Side-chain changes in a minibinder designed against a DUF4440 domain-containing protein

The target is a bacterial DUF4440 domain-containing protein.

Target sequence: MTQVRQAIEEENAKFGEAVRQADGAAIAGLYTEDATLLPPDSDLIKGRGGIEAFWKGGLQMGIKEAVLTTVDLSGGGDLAYEIGKFALKIQPEGQEPIEQKGKYVVVWKKAPDAGWKLHVDIWNSGPAATQGR

Starting minibinder sequence: MKKKIKRVLSIIENLAKKLENGETDVEESIPMLLFLMSMVISYFPSPEMKKLYKKVFDLFLRKEVTKEELKEFYKSLRDIIEKEQ

Predicted structure:
Amino acid sequence: MTQVRQAIEEENAKFGEAVRQADGAAIAGLYTEDATLLPPDSDLIKGRGGIEAFWKGGLQMGIKEAVLTTVDLSGGGDLAYEIGKFALKIQPEGQEPIEQKGKYVVVWKKAPDAGWKLHVDIWNSGPAATQGR
Amino acid sequence: MKKKIKRVLSIIENLAKKLENGETDVEESIPMLLFLMSMVISYFPSPEMKKLYKKVFDLFLRKEVTKEELKEFYKSLRDIIEKEQ
Repeated sequence: MTQVRQAIEEENAKFGEAVRQADGAAIAGLYTEDATLLPPDSDLIKGRGGIEAFWKGGLQMGIKEAVLTTVDLSGGGDLAYEIGKFALKIQPEGQEPIEQKGKYVVVWKKAPDAGWKLHVDIWNSGPAATQGR
Repeated sequence: MKKKIKRVLSIIENLAKKLENGETDVEESIPMLLFLMSMVISYFPSPEMKKLYKKVFDLFLRKEVTKEELKEFYKSLRDIIEKEQ
């Protein structure tokens, strides 16, 4: 599990880099071809093409940075599930920047020749970070 | 009025202006709007807002939307957010 966690954290770093490069195709490439995206209170977006369109929309809205932090990881064989937290920095044109935080579950699937890819991705907003601990 | 509401309304107005000015087209605008709705739905979870969100999701799947229809969608979204503050 330690090697799997490291590999998945490396894939999360690739996600963050693709966001910094504003590269929606690179983001979508981190998903399996038949992946499912589950935005908050939405129906399913199925397939890499729809996932690419969704994230390109977010990049055009001004996503500049995504930080993904693994909280818990489990699974076996070629399947893993990750519980994580995210922070998005968004700079809409002509507006003050926005930070959106939340949490996610990602089901990861390992392909023999391609490594770990996001297969199912569900998230929702977390509480506002107004209370320090 | 909360700062968050004002910020979301300002974002909506900017997106609508870009569409009107030809800086975006309908094809680009629908994914942007879907992302916006996914971001704000937790702040504005009324039945009216959820209905609009489902409508933009349907547009995301279908692709046959006029510029005028999308302008009316932006107006409806703004009106709901202003009413719920």

Every structure and outcome described here is a computed prediction, and none is a laboratory measurement.

1. Changing Lys18 to Ala in the binder's first helix is predicted to be strongly deleterious. In the starting design, the lysine lies against Glu93 in a target loop and forms a salt bridge with it. Alanine has neither the reach nor the charge for this pairing, which may be why the mutant cannot be placed reliably on the target. The starting design remains the current lead.

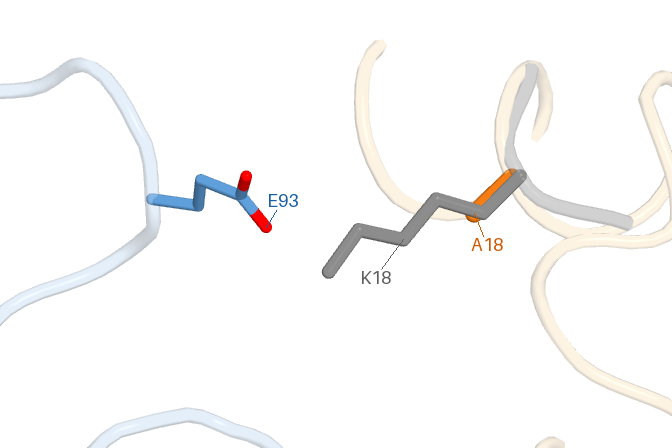
Lys18 to Ala beside target Glu93, with the old side chain in gray, the new one in orange and the target in blue. Throughout, dashed lines are the polar contacts of just the one model drawn; some don't hold up in repeat predictions, and the text doesn't count them.

2. With Phe57 to Leu in the third helix, the modelled interface deteriorates sharply. The phenylalanine rests on the target's loop residues Asp43, Leu44 and Ile45, whereas the mutant has no dependable binding arrangement. Leucine is also hydrophobic, so this stretch of loop seems to need the larger, flatter surface of a ring. The change is dropped.

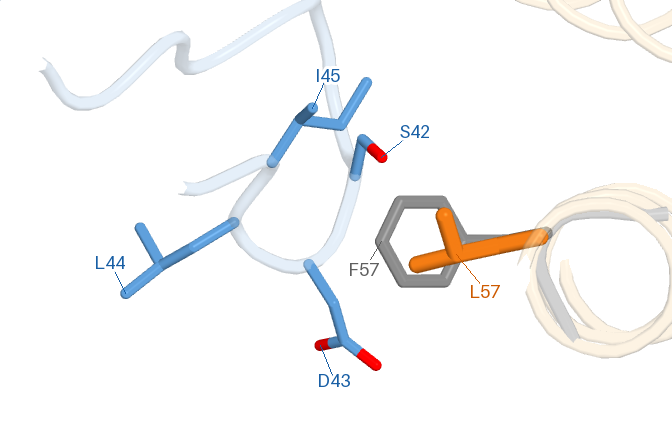
Phe57 to Leu, shown with target Ser42, Asp43, Leu44 and Ile45.

3. Val40 to Ile, in the second helix, is predicted to be beneficial. Neither side chain touches the target consistently, so the contacts do not explain the gain, although an extra methylene group could improve packing within the binder. This mutant becomes the current lead.

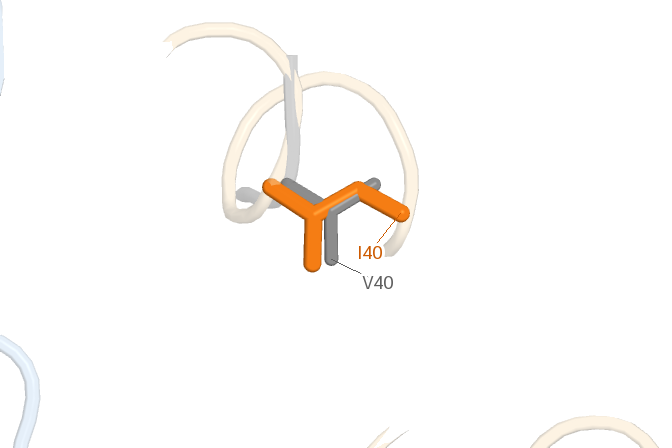
Val40 to Ile, with no target residue near enough to be drawn.

4. The mutant carrying Phe35 to Val in the second helix is predicted to bind much worse. In the current lead, the ring sits against Phe54, Gly58 and Met61 of a target helix and the adjoining Ile63. Because glycine has no side chain, it leaves room for a bulky partner, and valine is probably too small to fill that space. The mutant's position on the target is uncertain, and Phe35 stays.

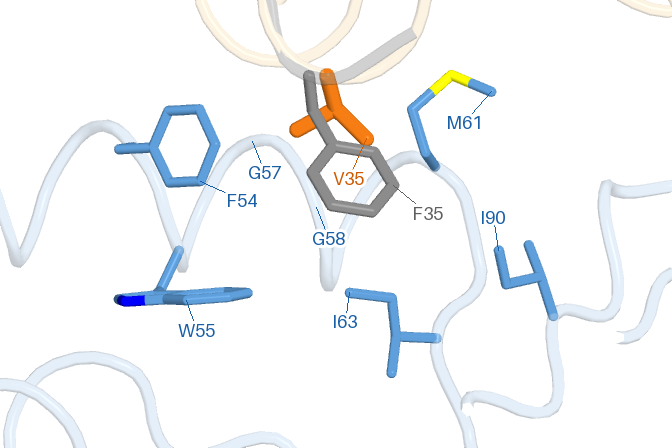
Phe35 to Val, overlaid on the earlier design's pose, with target residues including Phe54, Gly58, Met61 and Ile63.

5. Shortening the first helix's Ile11 to Val is predicted to be neutral. Valine keeps the isoleucine's contact with target Pro92 and also meets Met61, while binder Arg7 gains a hydrogen bond to the backbone of target Pro97. Either branched hydrophobic side chain appears to suit this nonpolar spot, and the added contacts bring no clear advantage. The current lead keeps Ile11.

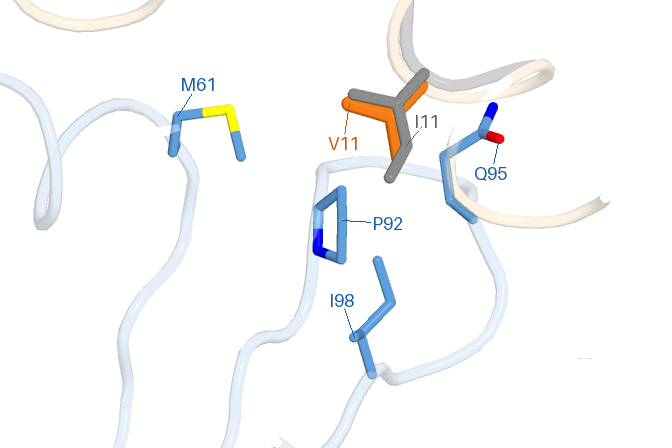
Ile11 to Val among target Met61, Pro92, Gln95 and Ile98.

6. Arg7 to Lys in the first helix and Leu34 to Met in the second are together predicted to be tolerated, without a clear gain. Lysine lies against the target's strand residue Ile98, as arginine does, and adds a hydrogen bond to the backbone of Pro97. Methionine takes over the leucine's contact with target Phe54. Both changes conserve the character of the side chain, which may account for the similar result. Neither is carried forward.

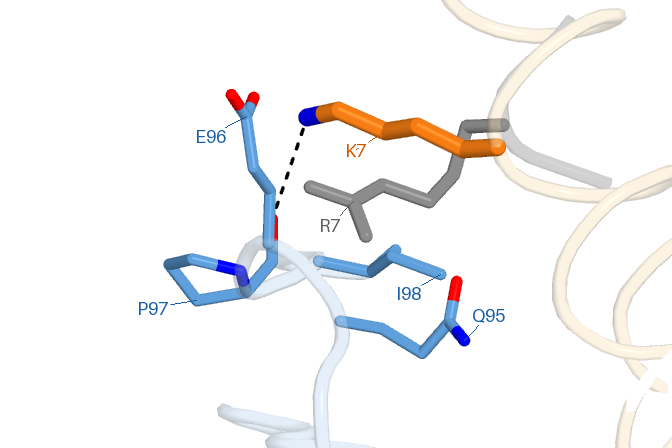
Arg7 to Lys beside target Gln95, Glu96, Pro97 and Ile98.

7. The calculation strongly disfavors Lys18 to Val in the first helix. The salt bridge to target Glu93 disappears, and valine finds no lasting contact in its place. Since alanine also fares badly here, the likely requirement is a long, positively charged side chain, for which a little more hydrophobic bulk is no substitute. Lys18 is retained.

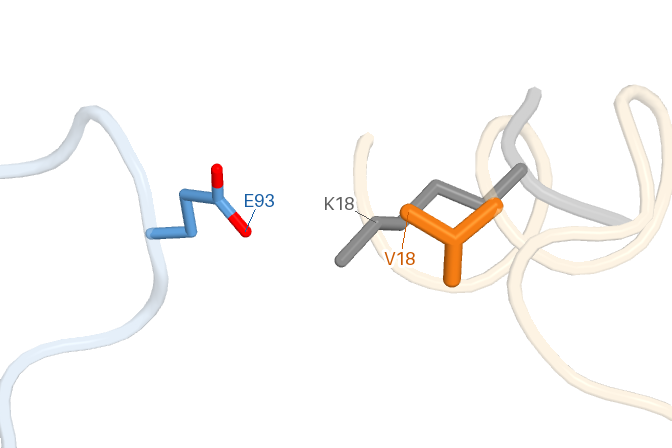
Lys18 to Val opposite target Glu93.

8. Combining Arg7 to Lys in the first helix with Lys50 to Arg in the third leaves the modelled interface about as good as before. Lys7 again touches target Ile98 and hydrogen bonds to the Pro97 backbone. Arg50 forms a salt bridge with target Asp41, which the original lysine only grazes, but binder Leu15 loses contact with target Met61. The gains and the loss may offset each other, or each may matter little. The current lead is unchanged.

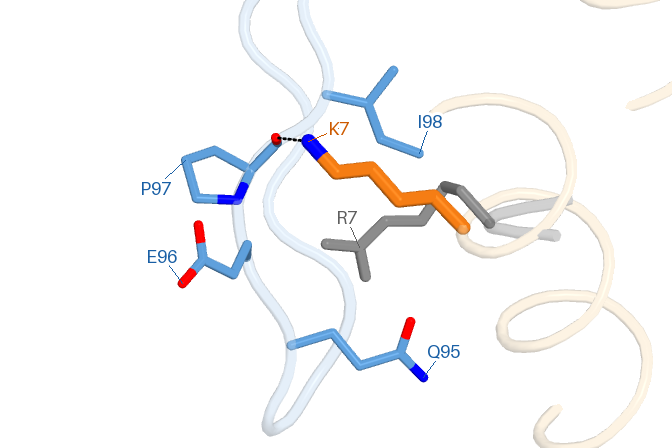
Arg7 to Lys, shown with the target segment from Gln95 to Ile98.

9. Phe60 to Met, in the third helix, is predicted to be highly damaging. The phenylalanine covers a hydrophobic patch formed by the target's Ile45, Ala53 and Phe54, where a loop meets a helix. Methionine makes no persistent contact with the target, suggesting that a slender, flexible chain cannot span this patch as a rigid ring does. The mutant is set aside.

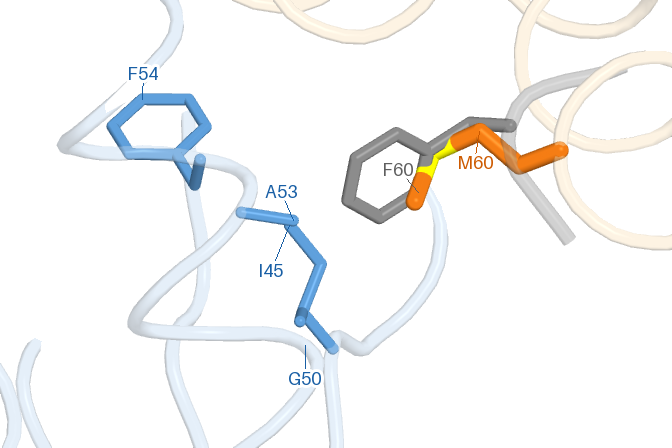
Phe60 to Met facing target Ile45, Gly50, Ala53 and Phe54.

10. When Met32 to Tyr is introduced in the second helix, the modelled interface deteriorates greatly. Methionine lies along target Gly57, Gln60 and Met61, and tyrosine keeps the latter residues but not Gly57. Elsewhere, binder Leu15 leaves target Met61, binder Ile11 reaches Gln95, and binder Phe35 picks up Trp55 and Gly57. This rearrangement suggests that the bulky ring shifts the binder into a poorer fit despite the new contacts. Met32 is kept.

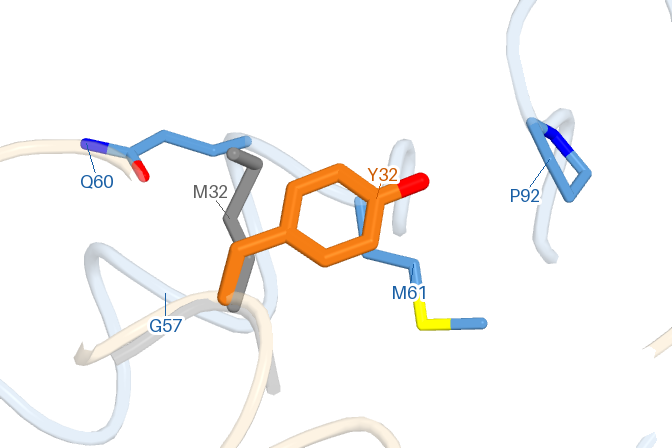
Met32 to Tyr beside target Gly57, Gln60, Met61 and Pro92.

11. Leu34 to Glu in the second helix gives a mutant predicted to bind far worse. Leucine presses against the ring of target Phe54, and with glutamate no reliable complex emerges. Burying a carboxylate against a nonpolar surface is costly, a plausible explanation given that methionine is tolerated here in mutant 6. The change is not adopted.

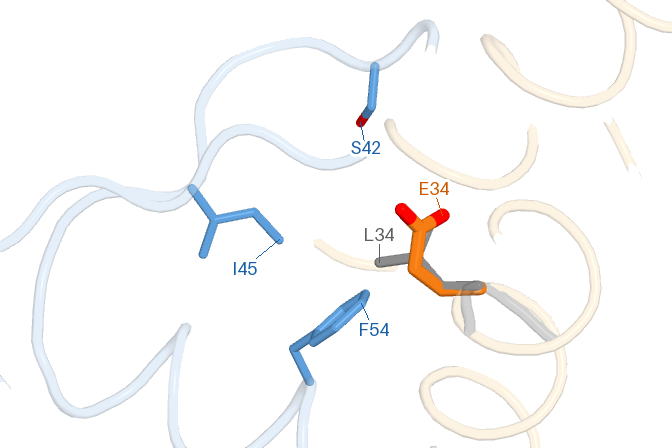
Leu34 to Glu near target Ser42, Ile45 and Phe54.

12. In the third helix, Tyr53 to Pro is predicted to be severely deleterious. The tyrosine hydrogen bonds to the backbone of target Pro40 and lies against Pro40, Asp41 and Ser42 in the same loop. Proline offers neither the ring surface nor a hydrogen-bond donor, and it may also distort the helix. The mutant's placement is unresolved, and the current lead stands.

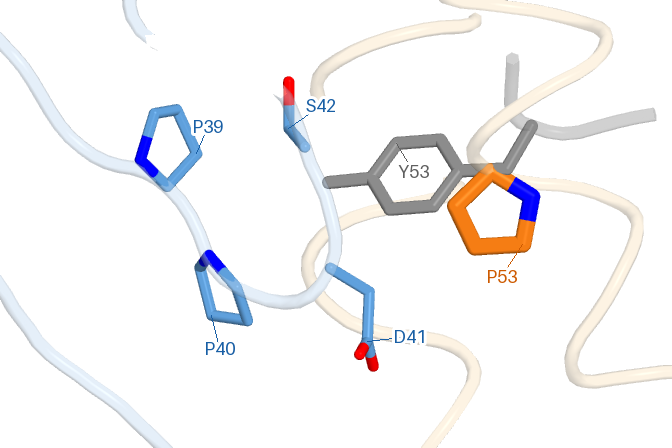
Tyr53 to Pro with target Pro39, Pro40, Asp41 and Ser42.

13. Tyr53 to Arg, at the same site, is heavily disfavored by the calculation. Arginine suits a helix and could in principle pair with target Asp41, yet it only brushes that residue, and the hydrogen bond and packing of the tyrosine are lost. Taken with the proline mutant, this points to a need for tyrosine's own combination of ring and hydroxyl group. Tyr53 remains.

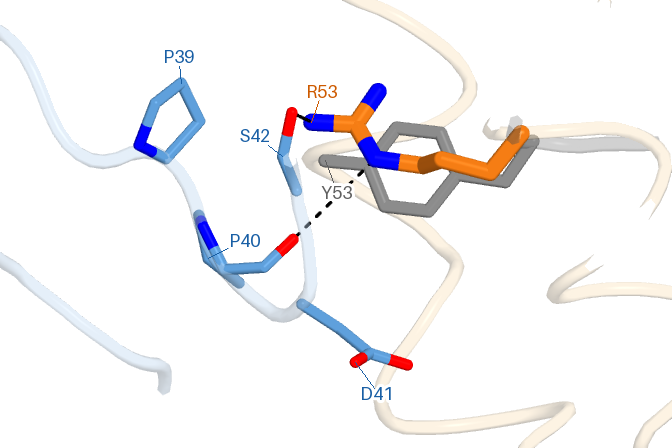
Tyr53 to Arg beside the target segment from Pro39 to Ser42.

14. Met32 to Leu in the second helix is predicted to be very damaging. The methionine's contacts with target Gly57, Gln60 and Met61 give way to an uncertain binding mode. As both leucine and tyrosine fare badly, hydrophobicity alone seems insufficient, and an unbranched, flexible chain may be what fits so close to the target helix. The change is discarded.

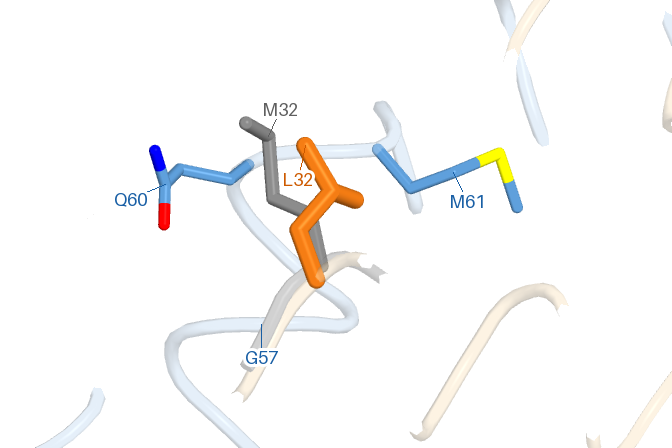
Met32 to Leu next to target Gly57, Gln60 and Met61.

15. The mutant with Phe35 to Arg in the second helix and Phe60 to Met in the third is predicted to bind far worse. It removes the rings that cover the target's Phe54, Gly58, Met61 and Ile63 on one side and Ile45, Ala53 and Phe54 on the other, and it has no well-defined position on the target. A charge is probably unwelcome at position 35, but Phe60 to Met is highly damaging alone, so the arginine's share is unknown. Neither change is kept.

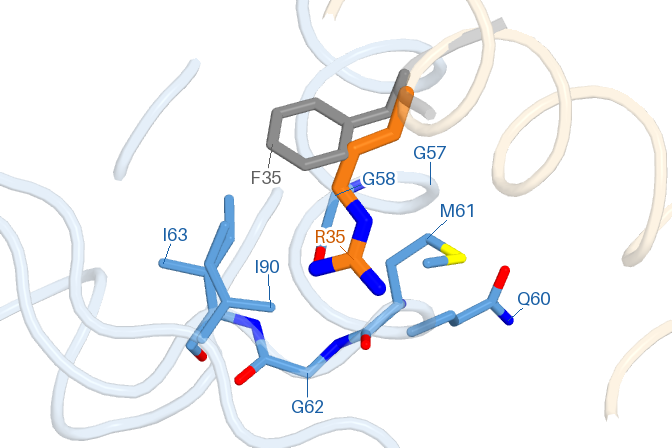
Phe35 to Arg, overlaid on the earlier design's pose, with target residues including Gly58, Met61, Ile63 and Ile90.

16. With Met39 to Val in the second helix, the modelled interface improves. Methionine touches the target's strand residue Gln100, and valine keeps that contact while adding Ile90 on a neighboring strand. Binder Ile11 also gains target Gln95, although binder Ile41 loses target Pro40. The compact side chain may let the helix settle more snugly against the strands. This mutant, which retains Ile40, becomes the current lead.

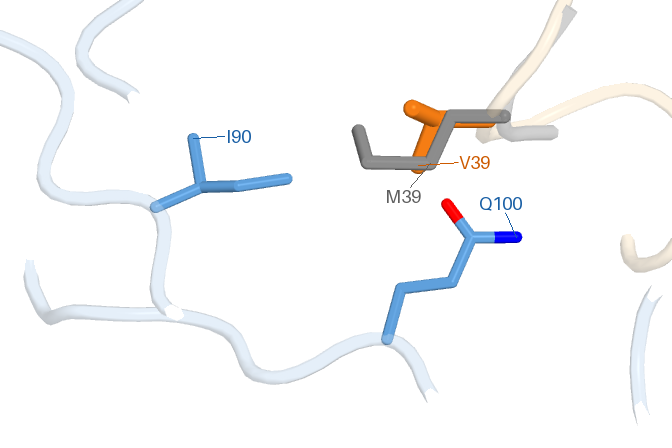
Met39 to Val against target Ile90 and Gln100.

17. Glu28 to Met and Ile41 to Tyr, both in the second helix, are jointly predicted to be neutral. Met28 rests on target Gln60, which the glutamate scarcely reaches, and Tyr41 touches target Asp41 just as the isoleucine does. Extra nonpolar surface against these polar residues apparently adds little, although the changes are not tested separately. The current lead keeps Glu28 and Ile41.

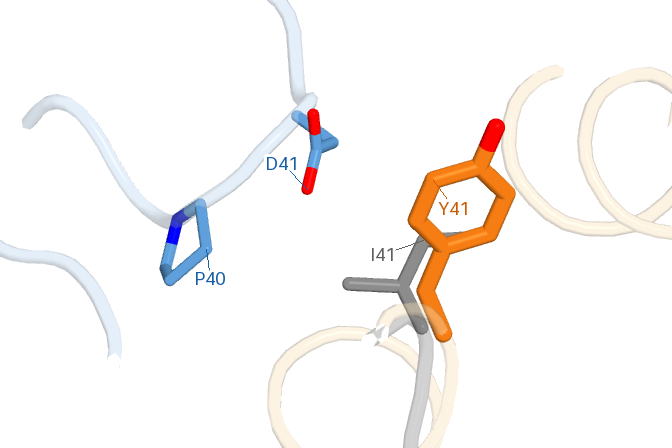
Ile41 to Tyr beside target Pro40 and Asp41.

18. Arg7 to His in the first helix, together with Met37 to Phe in the second, is predicted to be advantageous. In the current lead, Arg7 lies against the target's loop residue Glu96, and histidine keeps this contact while adding a hydrogen bond to its backbone. Neither residue at position 37 engages the target steadily. The gain could come from the new bond, from packing within the binder, or from both, and neither change can be credited alone. Both are carried forward.

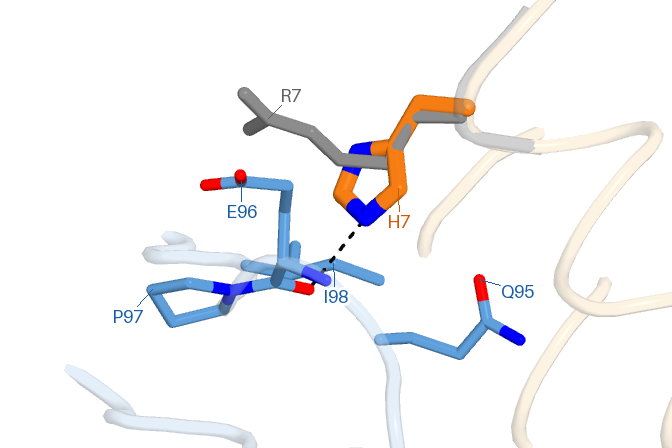
Arg7 to His beside target Gln95, Glu96, Pro97 and Ile98.

Mutant 18 is the best design overall, combining Val40 to Ile, Met39 to Val, Arg7 to His and Met37 to Phe. It is predicted to bind far better than the starting design, and its interface is modelled with confidence.

Final minibinder sequence: MKKKIKHVLSIIENLAKKLENGETDVEESIPMLLFLFSVIISYFPSPEMKKLYKKVFDLFLRKEVTKEELKEFYKSLRDIIEKEQ

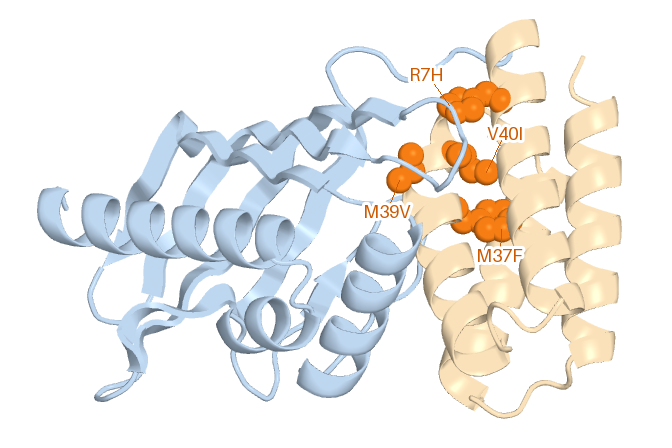
The final complex, with the target in pale blue, the binder in pale orange and the side chains that differ from the start as orange spheres.

The predictions favor a binder that covers the target's hydrophobic surface with aromatic rings. Phe35 lies against the target helix at Phe54, Gly58 and Met61, and in the final design also reaches Leu88 and Ile90. Phe60 covers target Ile45 and Ala53, Phe57 lies along the loop from Asp43 to Ile45, and Tyr53 supplies both packing and a hydrogen bond to the backbone of target Pro40. Around these rings, the calculation prefers a flexible methionine at binder position 32, a nonpolar leucine or methionine at 34, and a compact valine at 39 facing target Ile90 and Gln100. Toward the edge, it favors a long, positive side chain at 18 to pair with target Glu93.

Binder positions 7, 11, 28, 41 and 50 appear more permissive, and added contacts there do not necessarily help. His7 with Phe37 is favored as a pair, and Ile40 is favored without steady contact with the target. The predictions argue against replacing the interface rings with smaller or non-aromatic side chains, putting a branched or bulky residue at 32, placing a negative charge against target Phe54, or giving up the salt bridge to Glu93.